Mutations in a nanobody against a bacterial putative Se/S carrier protein

The starting design is a 120-residue nanobody (VHH), modelled with its three CDR loops and part of its framework against the target, a bacterial putative Se/S carrier protein-like domain-containing protein. All structures and binding effects here are computed predictions; none was measured.

Target sequence, possibly one domain of the protein: MEYLMAFGSTHRALKAEEVLRGYSIAFRLLPAPRALEPYCDLVISVKGEDLGAAMEALASGGVRPKSTYRKEGEGYVKV

Starting design: QVQLVESGGGMVQPGGSLRLSCAASGFTSSDYIESWVRRAPGKGPEWVSTINSKTGRTDYADSVKGRFTISRDNAKNTLYLQMNSLKPEDTALYYCAKLILREDRVDRYWGQGTQVTVSS

Backbone model:
Amino acid sequence: MEYLMAFGSTHRALKAEEVLRGYSIAFRLLPAPRALEPYCDLVISVKGEDLGAAMEALASGGVRPKSTYRKEGEGYVKV
Amino acid sequence: QVQLVESGGGMVQPGGSLRLSCAASGFTSSDYIESWVRRAPGKGPEWVSTINSKTGRTDYADSVKGRFTISRDNAKNTLYLQMNSLKPEDTALYYCAKLILREDRVDRYWGQGTQVTVSS
């Protein structure tokens, strides 16, 4: 199960990436799908099994996602 | 083939200014994000500023808002960071980065960095 985290700005997404890397969380930095946030260039993808650890790391690093989505088929569901 | 070369670093006193440059060559994509990243002694990387190639939208770290300005010259394929009101905390190795936005991935390229030292 794949989850996408959007941060509301490109800088915040990149900051989040560095936080997750610092905590050794498995993730991917991806271009934001058009369907999600057209002014946000980047999202962070994690597997469902890693979502909890990723959210804890981000909270510790002071960069919470603006929105989180679960990928379902070709679409996304906000969670 | 692809290359990013930073220049413009140096030593300045607090309150001073510097302009960093990053000359790019060999890139063919028009869909990318360019960024300045700094690494202070003993610290991890900090993303300082970004600019989007298509929209021109810029973003900054809170620590530099109002003092730094990211810009680019498309004719010269060169990225700039104007750094004003410099503080000792701004001392770092500054890298430019280019993030190519592909359909399902981001391809990332880095320069070698240019040193900025702010000290009395």

Numbering runs sequentially along each chain and follows no antibody scheme. The binder's framework residues Pro45, Trp47 and Ala61 lie along a target helix bearing His11, Leu14 and Glu18. CDR1 and CDR2 gather around target Thr10 and the loop containing target Asp41, while CDR3 reaches target Leu30 and Pro31 on a strand and Glu17 on the helix. Each mutant is made from and compared with the current lead, initially the starting design.

1. Binder Asp59, in CDR2, hydrogen-bonds to the backbone of target Thr10 and rests against target His11. Is D59N a threat to binding? Yes, binding is predicted to worsen. Asn59 only grazes target Ser9, Thr10 and His11, and binder Trp47 loses hold of target Glu18. A negative charge may suit the start of this helix better than a neutral amide.

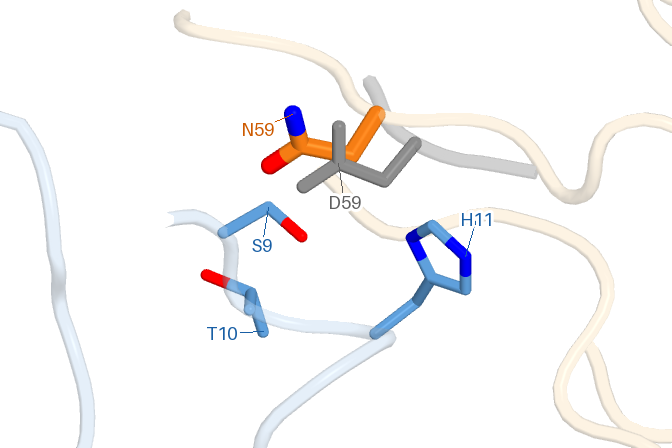
D59N beside target Ser9, Thr10 and His11, with the old side chain gray, the new one orange and target residues blue. These views use one predicted model apiece and draw its polar contacts as dashes; the text follows the consensus of the predictions, so the two can differ.

2. Binder Asn52, in CDR2, hydrogen-bonds to target Asp41. Is N52Y positive, negative or null for affinity? Strongly negative, the prediction says. Tyr52 hydrogen-bonds to target Thr10 but merely leans on Asp41, while binder Trp47 loses its hydrogen bonds to the helix. The large ring probably disturbs the surrounding fit.

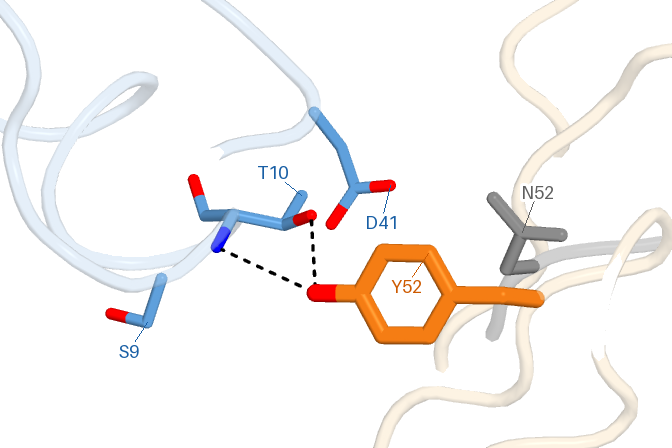
N52Y with target Ser9, Thr10 and Asp41.

3. Binder Arg108, in CDR3, forms a salt bridge with target Glu17, close to the like charge of target Arg21. What is the call on R108T: keep, cut or indifferent? Cut; predicted binding worsens sharply. No reliable bound arrangement emerges. Threonine is uncharged and probably too short to reach the glutamate.

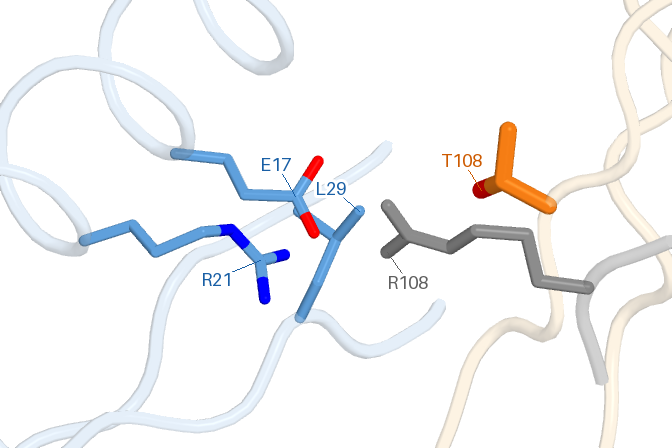
R108T with target Glu17, Arg21 and Leu29.

4. Binder Arg57, in CDR2, lies against target Tyr39, hydrogen-bonds to its backbone and forms a salt bridge with target Asp41. Is the R57D mutant expected to keep, gain or lose binding? It is expected to keep about the same binding. Asp57 makes no lasting contact, and binder Ala61 leaves target His11, so the arginine's interactions appear dispensable. The mutation is not carried forward.

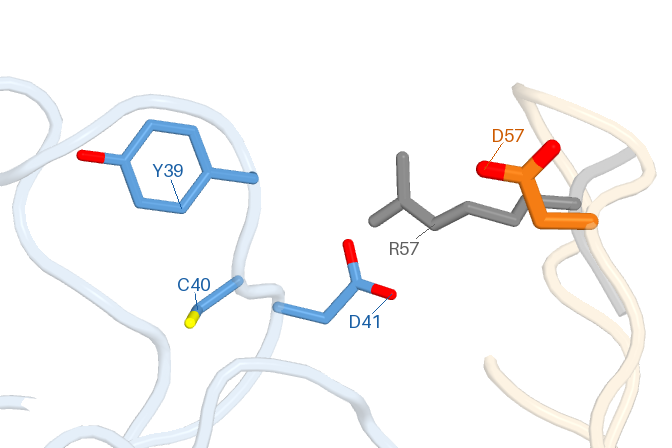
R57D with target Tyr39, Cys40 and Asp41.

5. Binder Ile33, in CDR1, nestles against target Thr10, Asp41 and Leu42. Would I33M bind any differently from the current lead? Yes, more weakly, as modelled. Met33 touches the same residues, but binder Trp47 loses its backbone hydrogen bond to target His11 and its packing against Glu18. The longer side chain may shift how the framework sits.

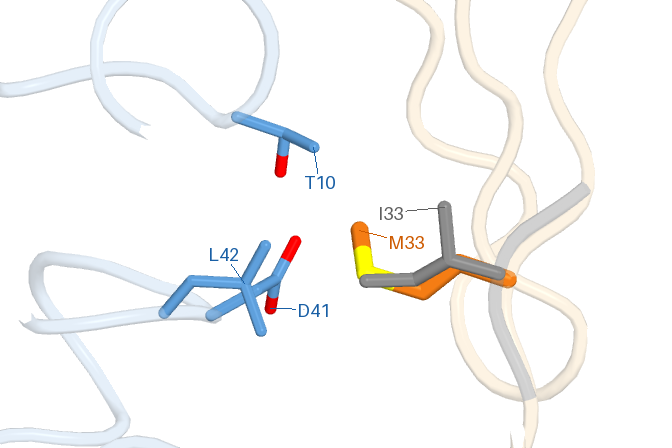
I33M with target Thr10, Asp41 and Leu42.

6. Binder Thr50, in CDR2, sits against target Thr10. Is T50Y cause for worry? Yes, binding is predicted to weaken. Tyr50 touches both target Thr10 and His11, but binder Ile33 and Ala61 lose their respective contacts with them. The ring seems to crowd out its neighbours.

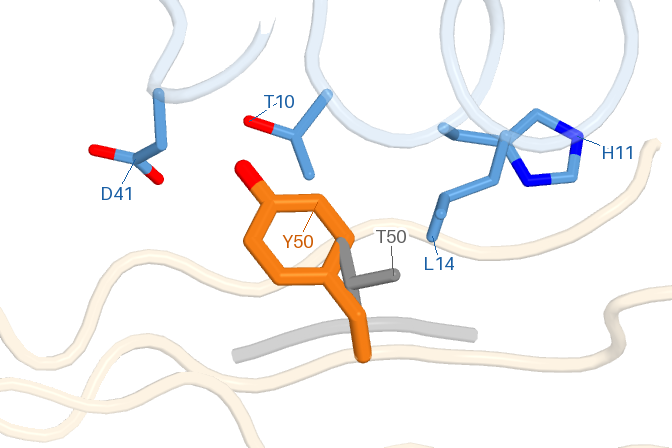
T50Y with target Thr10, His11, Leu14 and Asp41.

7. N52L removes the binder amide that hydrogen-bonds to target Asp41. Does it rate as positive, negative or null? Negative, with a large predicted loss of affinity. Leu52 touches the aspartate but cannot hydrogen-bond to it, a likely cost. Binder Trp47 also loses its hydrogen bonds to the helix, and a new salt bridge from binder Lys54 to target Glu37 does not compensate.

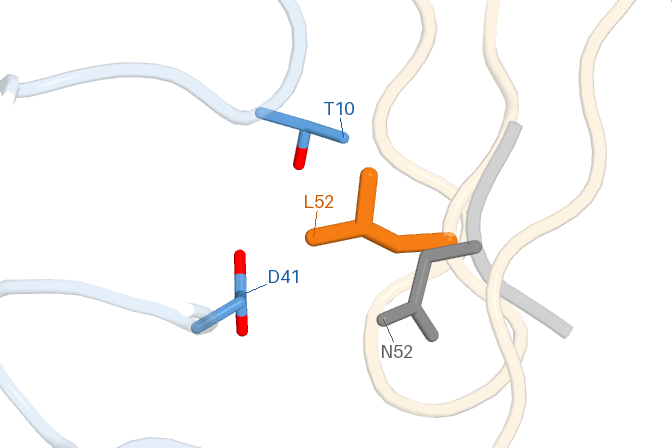
N52L with target Thr10 and Asp41.

8. R57W puts an indole in place of the binder arginine that engages target Tyr39 and Asp41. Keep, cut or indifferent? Cut; computed binding worsens. Trp57 finds no stable partner, and binder Ala61 leaves target His11. R57D loses the same contacts harmlessly, so contacts alone do not explain the difference.

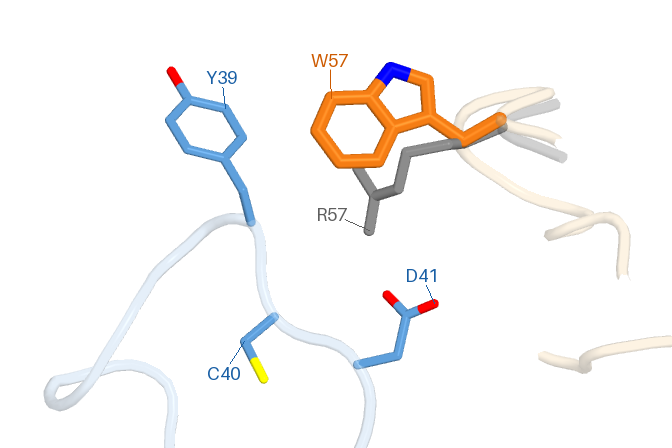
R57W with target Tyr39, Cys40 and Asp41.

9. Binder Leu101, in CDR3, rests on target Pro31. Should the L101R mutant keep, gain or lose binding? It is predicted to lose a great deal. The nanobody cannot be placed on the target with confidence. A long, charged side chain plausibly suits the nonpolar proline ring poorly.

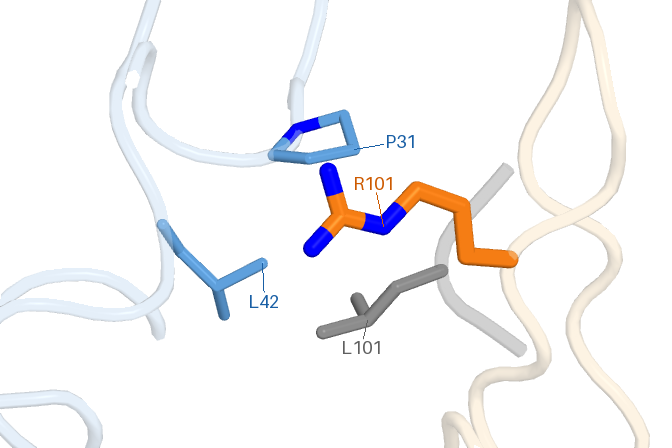
L101R laid onto the earlier design's pose, with target Pro31 and Leu42.

10. Binder Leu99, in CDR3, only brushes target Leu14, Leu29 and Leu42. Would L99M change binding relative to the current lead? No, predicted binding is essentially the same. Met99 settles against target Leu14, but this extra nonpolar contact apparently adds little, and the mutation is not retained.

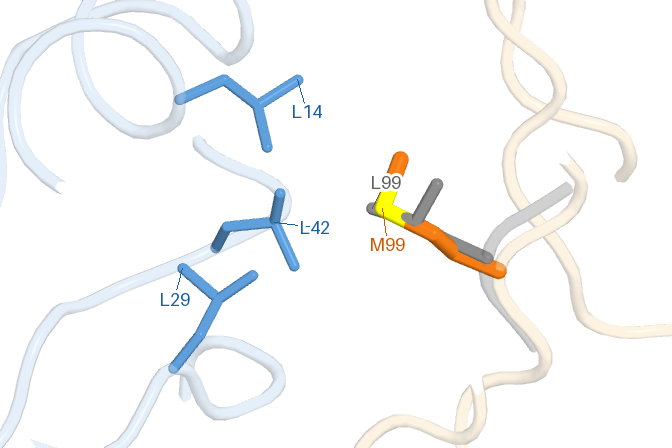
L99M with target Leu14, Leu29 and Leu42.

11. Binder Asp104, in CDR3, makes only glancing contact with target Arg28, Leu30 and Pro31. Might D104P wreck binding? Yes, binding is predicted to be far worse. The model yields no dependable complex. With so little direct contact to lose, the likely cause is that proline restricts the backbone and distorts the loop.

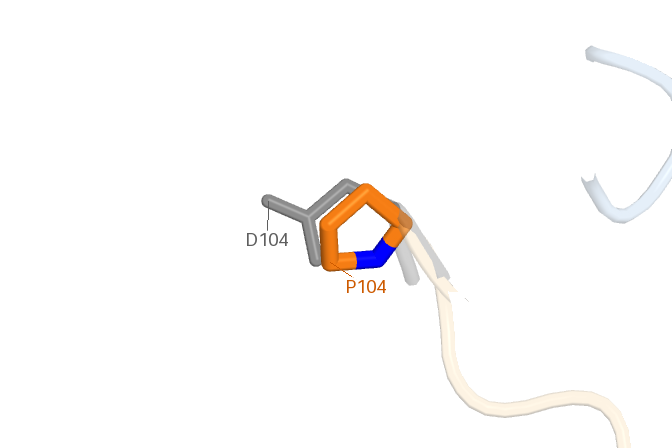
D104P, with no target residue close enough to be drawn.

12. D104W puts a large ring at that same binder position, on the fringe of target Arg28, Leu30 and Pro31. Positive, negative or null for affinity? Null, by prediction, so the current lead stands. Trp104 skims the same residues. Taken with D104P, this suggests that backbone freedom matters more here than size or charge.

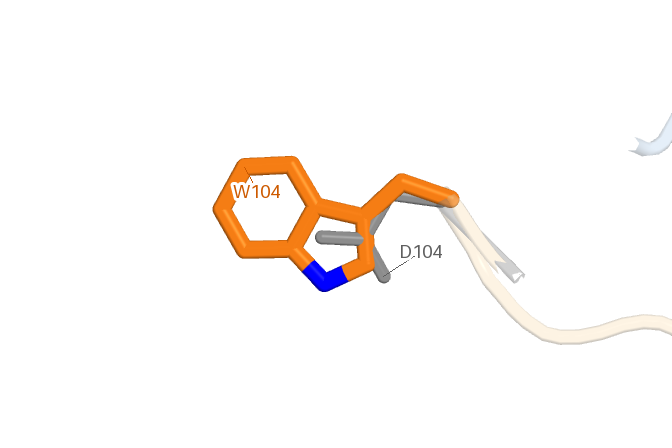
D104W, with no target residue near enough to show.

13. R108H replaces the binder arginine that pairs with target Glu17 near Arg21. Is it one to keep, cut or shrug at? Cut; modelled binding worsens. His108 hydrogen-bonds to the glutamate, and binder Val106 gains contact with target Leu29, but the salt bridge is gone. Mostly neutral histidine seems a partial substitute, which would fit a smaller loss than with threonine.

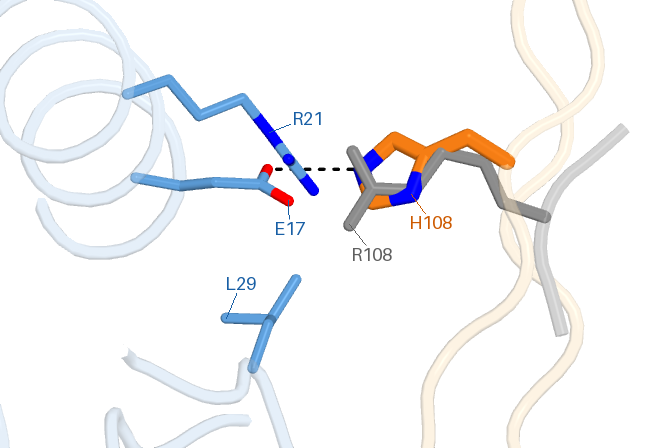
R108H with target Glu17, Arg21 and Leu29.

14. N52K brings a positive charge to where binder Asn52 hydrogen-bonds to target Asp41. Is binding expected to hold, rise or fall? It is expected to fall. Lys52 forms a salt bridge with the aspartate, while binder Ala61 loses target His11. Charge pairing may explain why lysine costs less than tyrosine or leucine, though the compact amide seems to fit better.

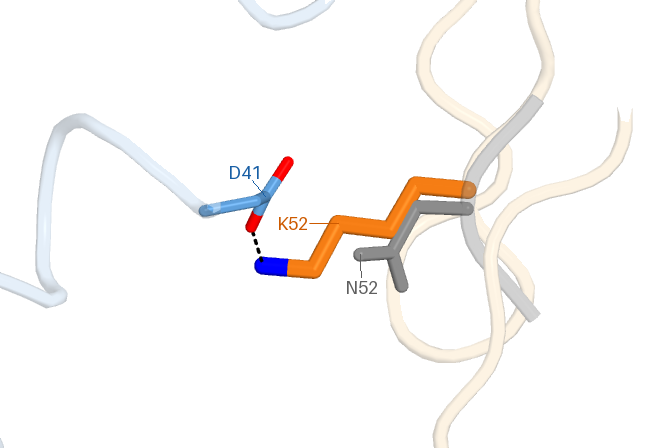
N52K with target Asp41.

15. L99Q makes binder position 99 polar, where leucine lightly touches target Leu14, Leu29 and Leu42. Would this mutant bind any differently from the current lead? Yes, it is predicted to bind more strongly, and it becomes the current lead. Gln99 has no persistent target contact. Binder Val106 gains target Leu29, while binder Trp47 loses target Glu18. These contacts do not clearly explain the gain, which may come indirectly through the shape of CDR3.

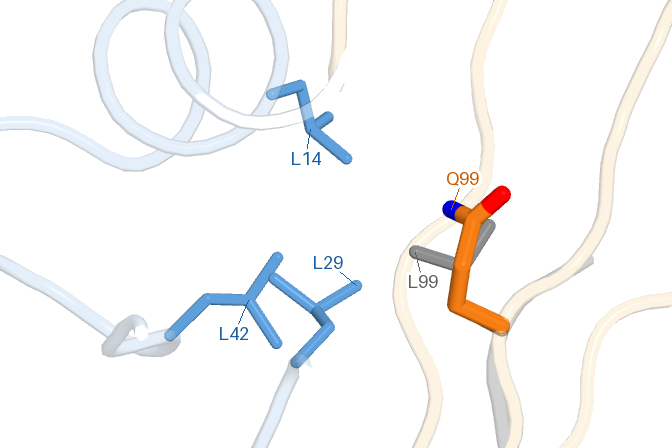
L99Q with target Leu14, Leu29 and Leu42.

16. With Gln99 in place, binder Asn52 still hydrogen-bonds to target Asp41. Is N52Y a concern in this setting? Yes, predicted binding drops steeply. This time no trustworthy bound position is found, suggesting that the trouble with a ring here persists despite the change in CDR3.

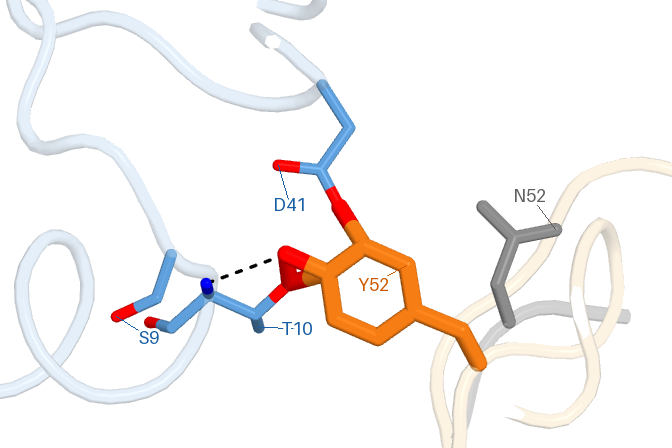
N52Y with target Ser9, Thr10 and Asp41.

17. In the current lead, binder Arg57 lies against target Tyr39 and hydrogen-bonds to its backbone. How does R57Y rate: positive, negative or null? Positive for predicted affinity, making L99Q+R57Y the current lead. Tyr57 presses against target Thr10 and hydrogen-bonds to the backbone of target Thr10 and His11. Binder Trp47 regains target Glu18 but loses its backbone bond to His11, and binder Thr50 moves from target Thr10 to Leu14. The tyrosine probably anchors CDR2 at the start of the helix.

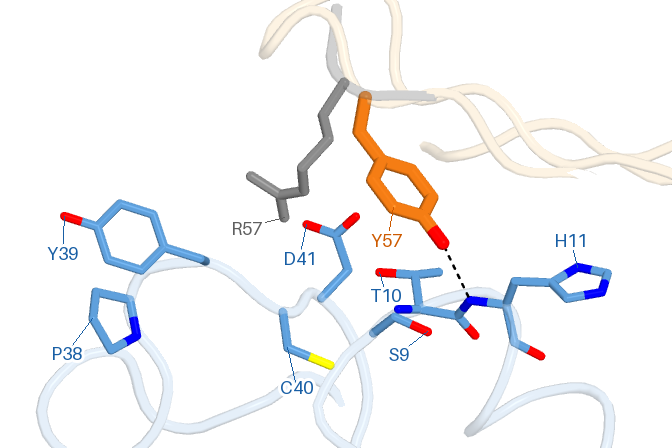
R57Y with target Ser9, Thr10, His11 and Pro38 through Asp41.

18. Binder Asn52 retains its hydrogen bond to target Asp41 in the current lead. What is the verdict on N52F: keep, cut or indifferent? Cut; computed binding is much worse. The mutant has no convincing placement on the target. Phenylalanine probably combines tyrosine's awkward bulk with leucine's inability to hydrogen-bond.

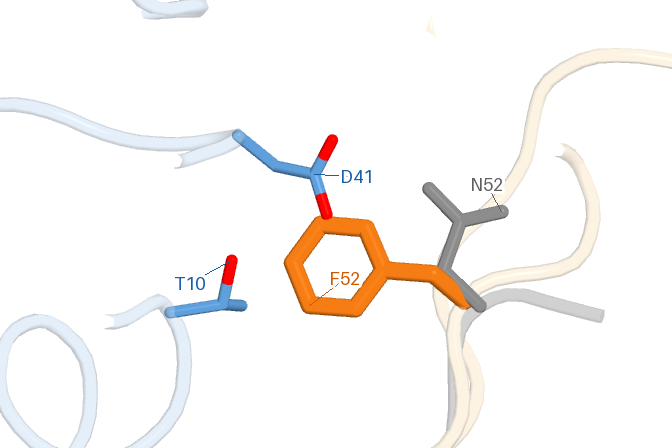
N52F laid onto the earlier design's pose, with target Thr10 and Asp41.

19. Binder Tyr57 rests on target Thr10 and bonds to the backbone there and at His11. Is the Y57L mutant likely to keep, gain or lose binding? It is predicted to lose heavily. Leu57 makes no sustained contact, and nearby losses include the hydrogen bond from binder Trp47 to target Glu18 and the contact of binder Thr50 with target Leu14. Hydrophobicity alone apparently cannot replace tyrosine's reach and hydroxyl.

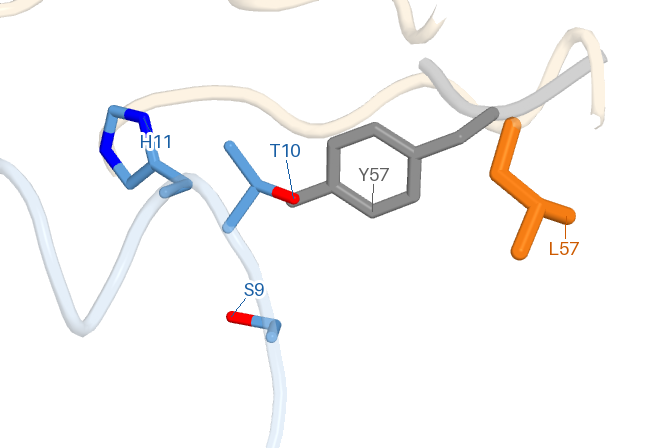
Y57L with target Ser9, Thr10 and His11.

The best design overall is L99Q+R57Y, which has a confidently modelled interface and is predicted to bind far better than the starting design.

Final sequence: QVQLVESGGGMVQPGGSLRLSCAASGFTSSDYIESWVRRAPGKGPEWVSTINSKTGYTDYADSVKGRFTISRDNAKNTLYLQMNSLKPEDTALYYCAKQILREDRVDRYWGQGTQVTVSS

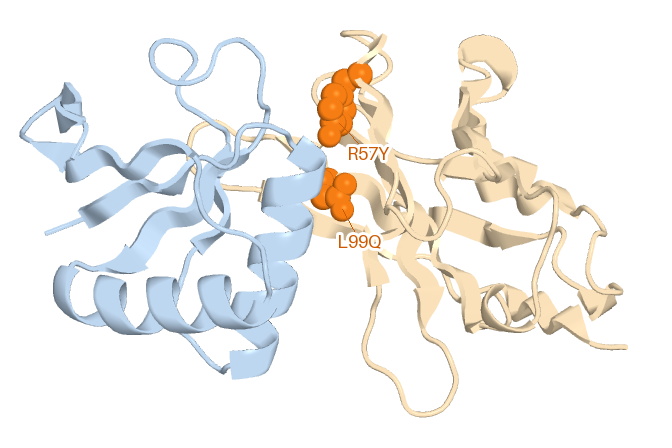
The whole final complex, with the target pale blue, the binder pale orange and the side chains changed by L99Q+R57Y as orange spheres.

Against this target, the predictions favor a binder with well-placed polar anchors: Tyr57 at the backbone of target Thr10 and His11, Asn52 at target Asp41, and Arg108 at target Glu17. Around these, they favor the binder's compact Ile33 and Thr50, acidic Asp59 and nonpolar Leu101. Glutamine is preferred at binder position 99, though it makes no steady contact of its own. Binder Pro45 and Trp47 cover the target helix and binder Val106 covers the strand, but no mutant tests them.

The predictions argue against rings, leucine or lysine at binder position 52, longer or bulkier side chains at 33 and 50, and trading Tyr57 for leucine. They also disfavor tryptophan at 57, loss of charge at 59 or 108, arginine at 101, and proline at 104, even though that last position hardly touches the target.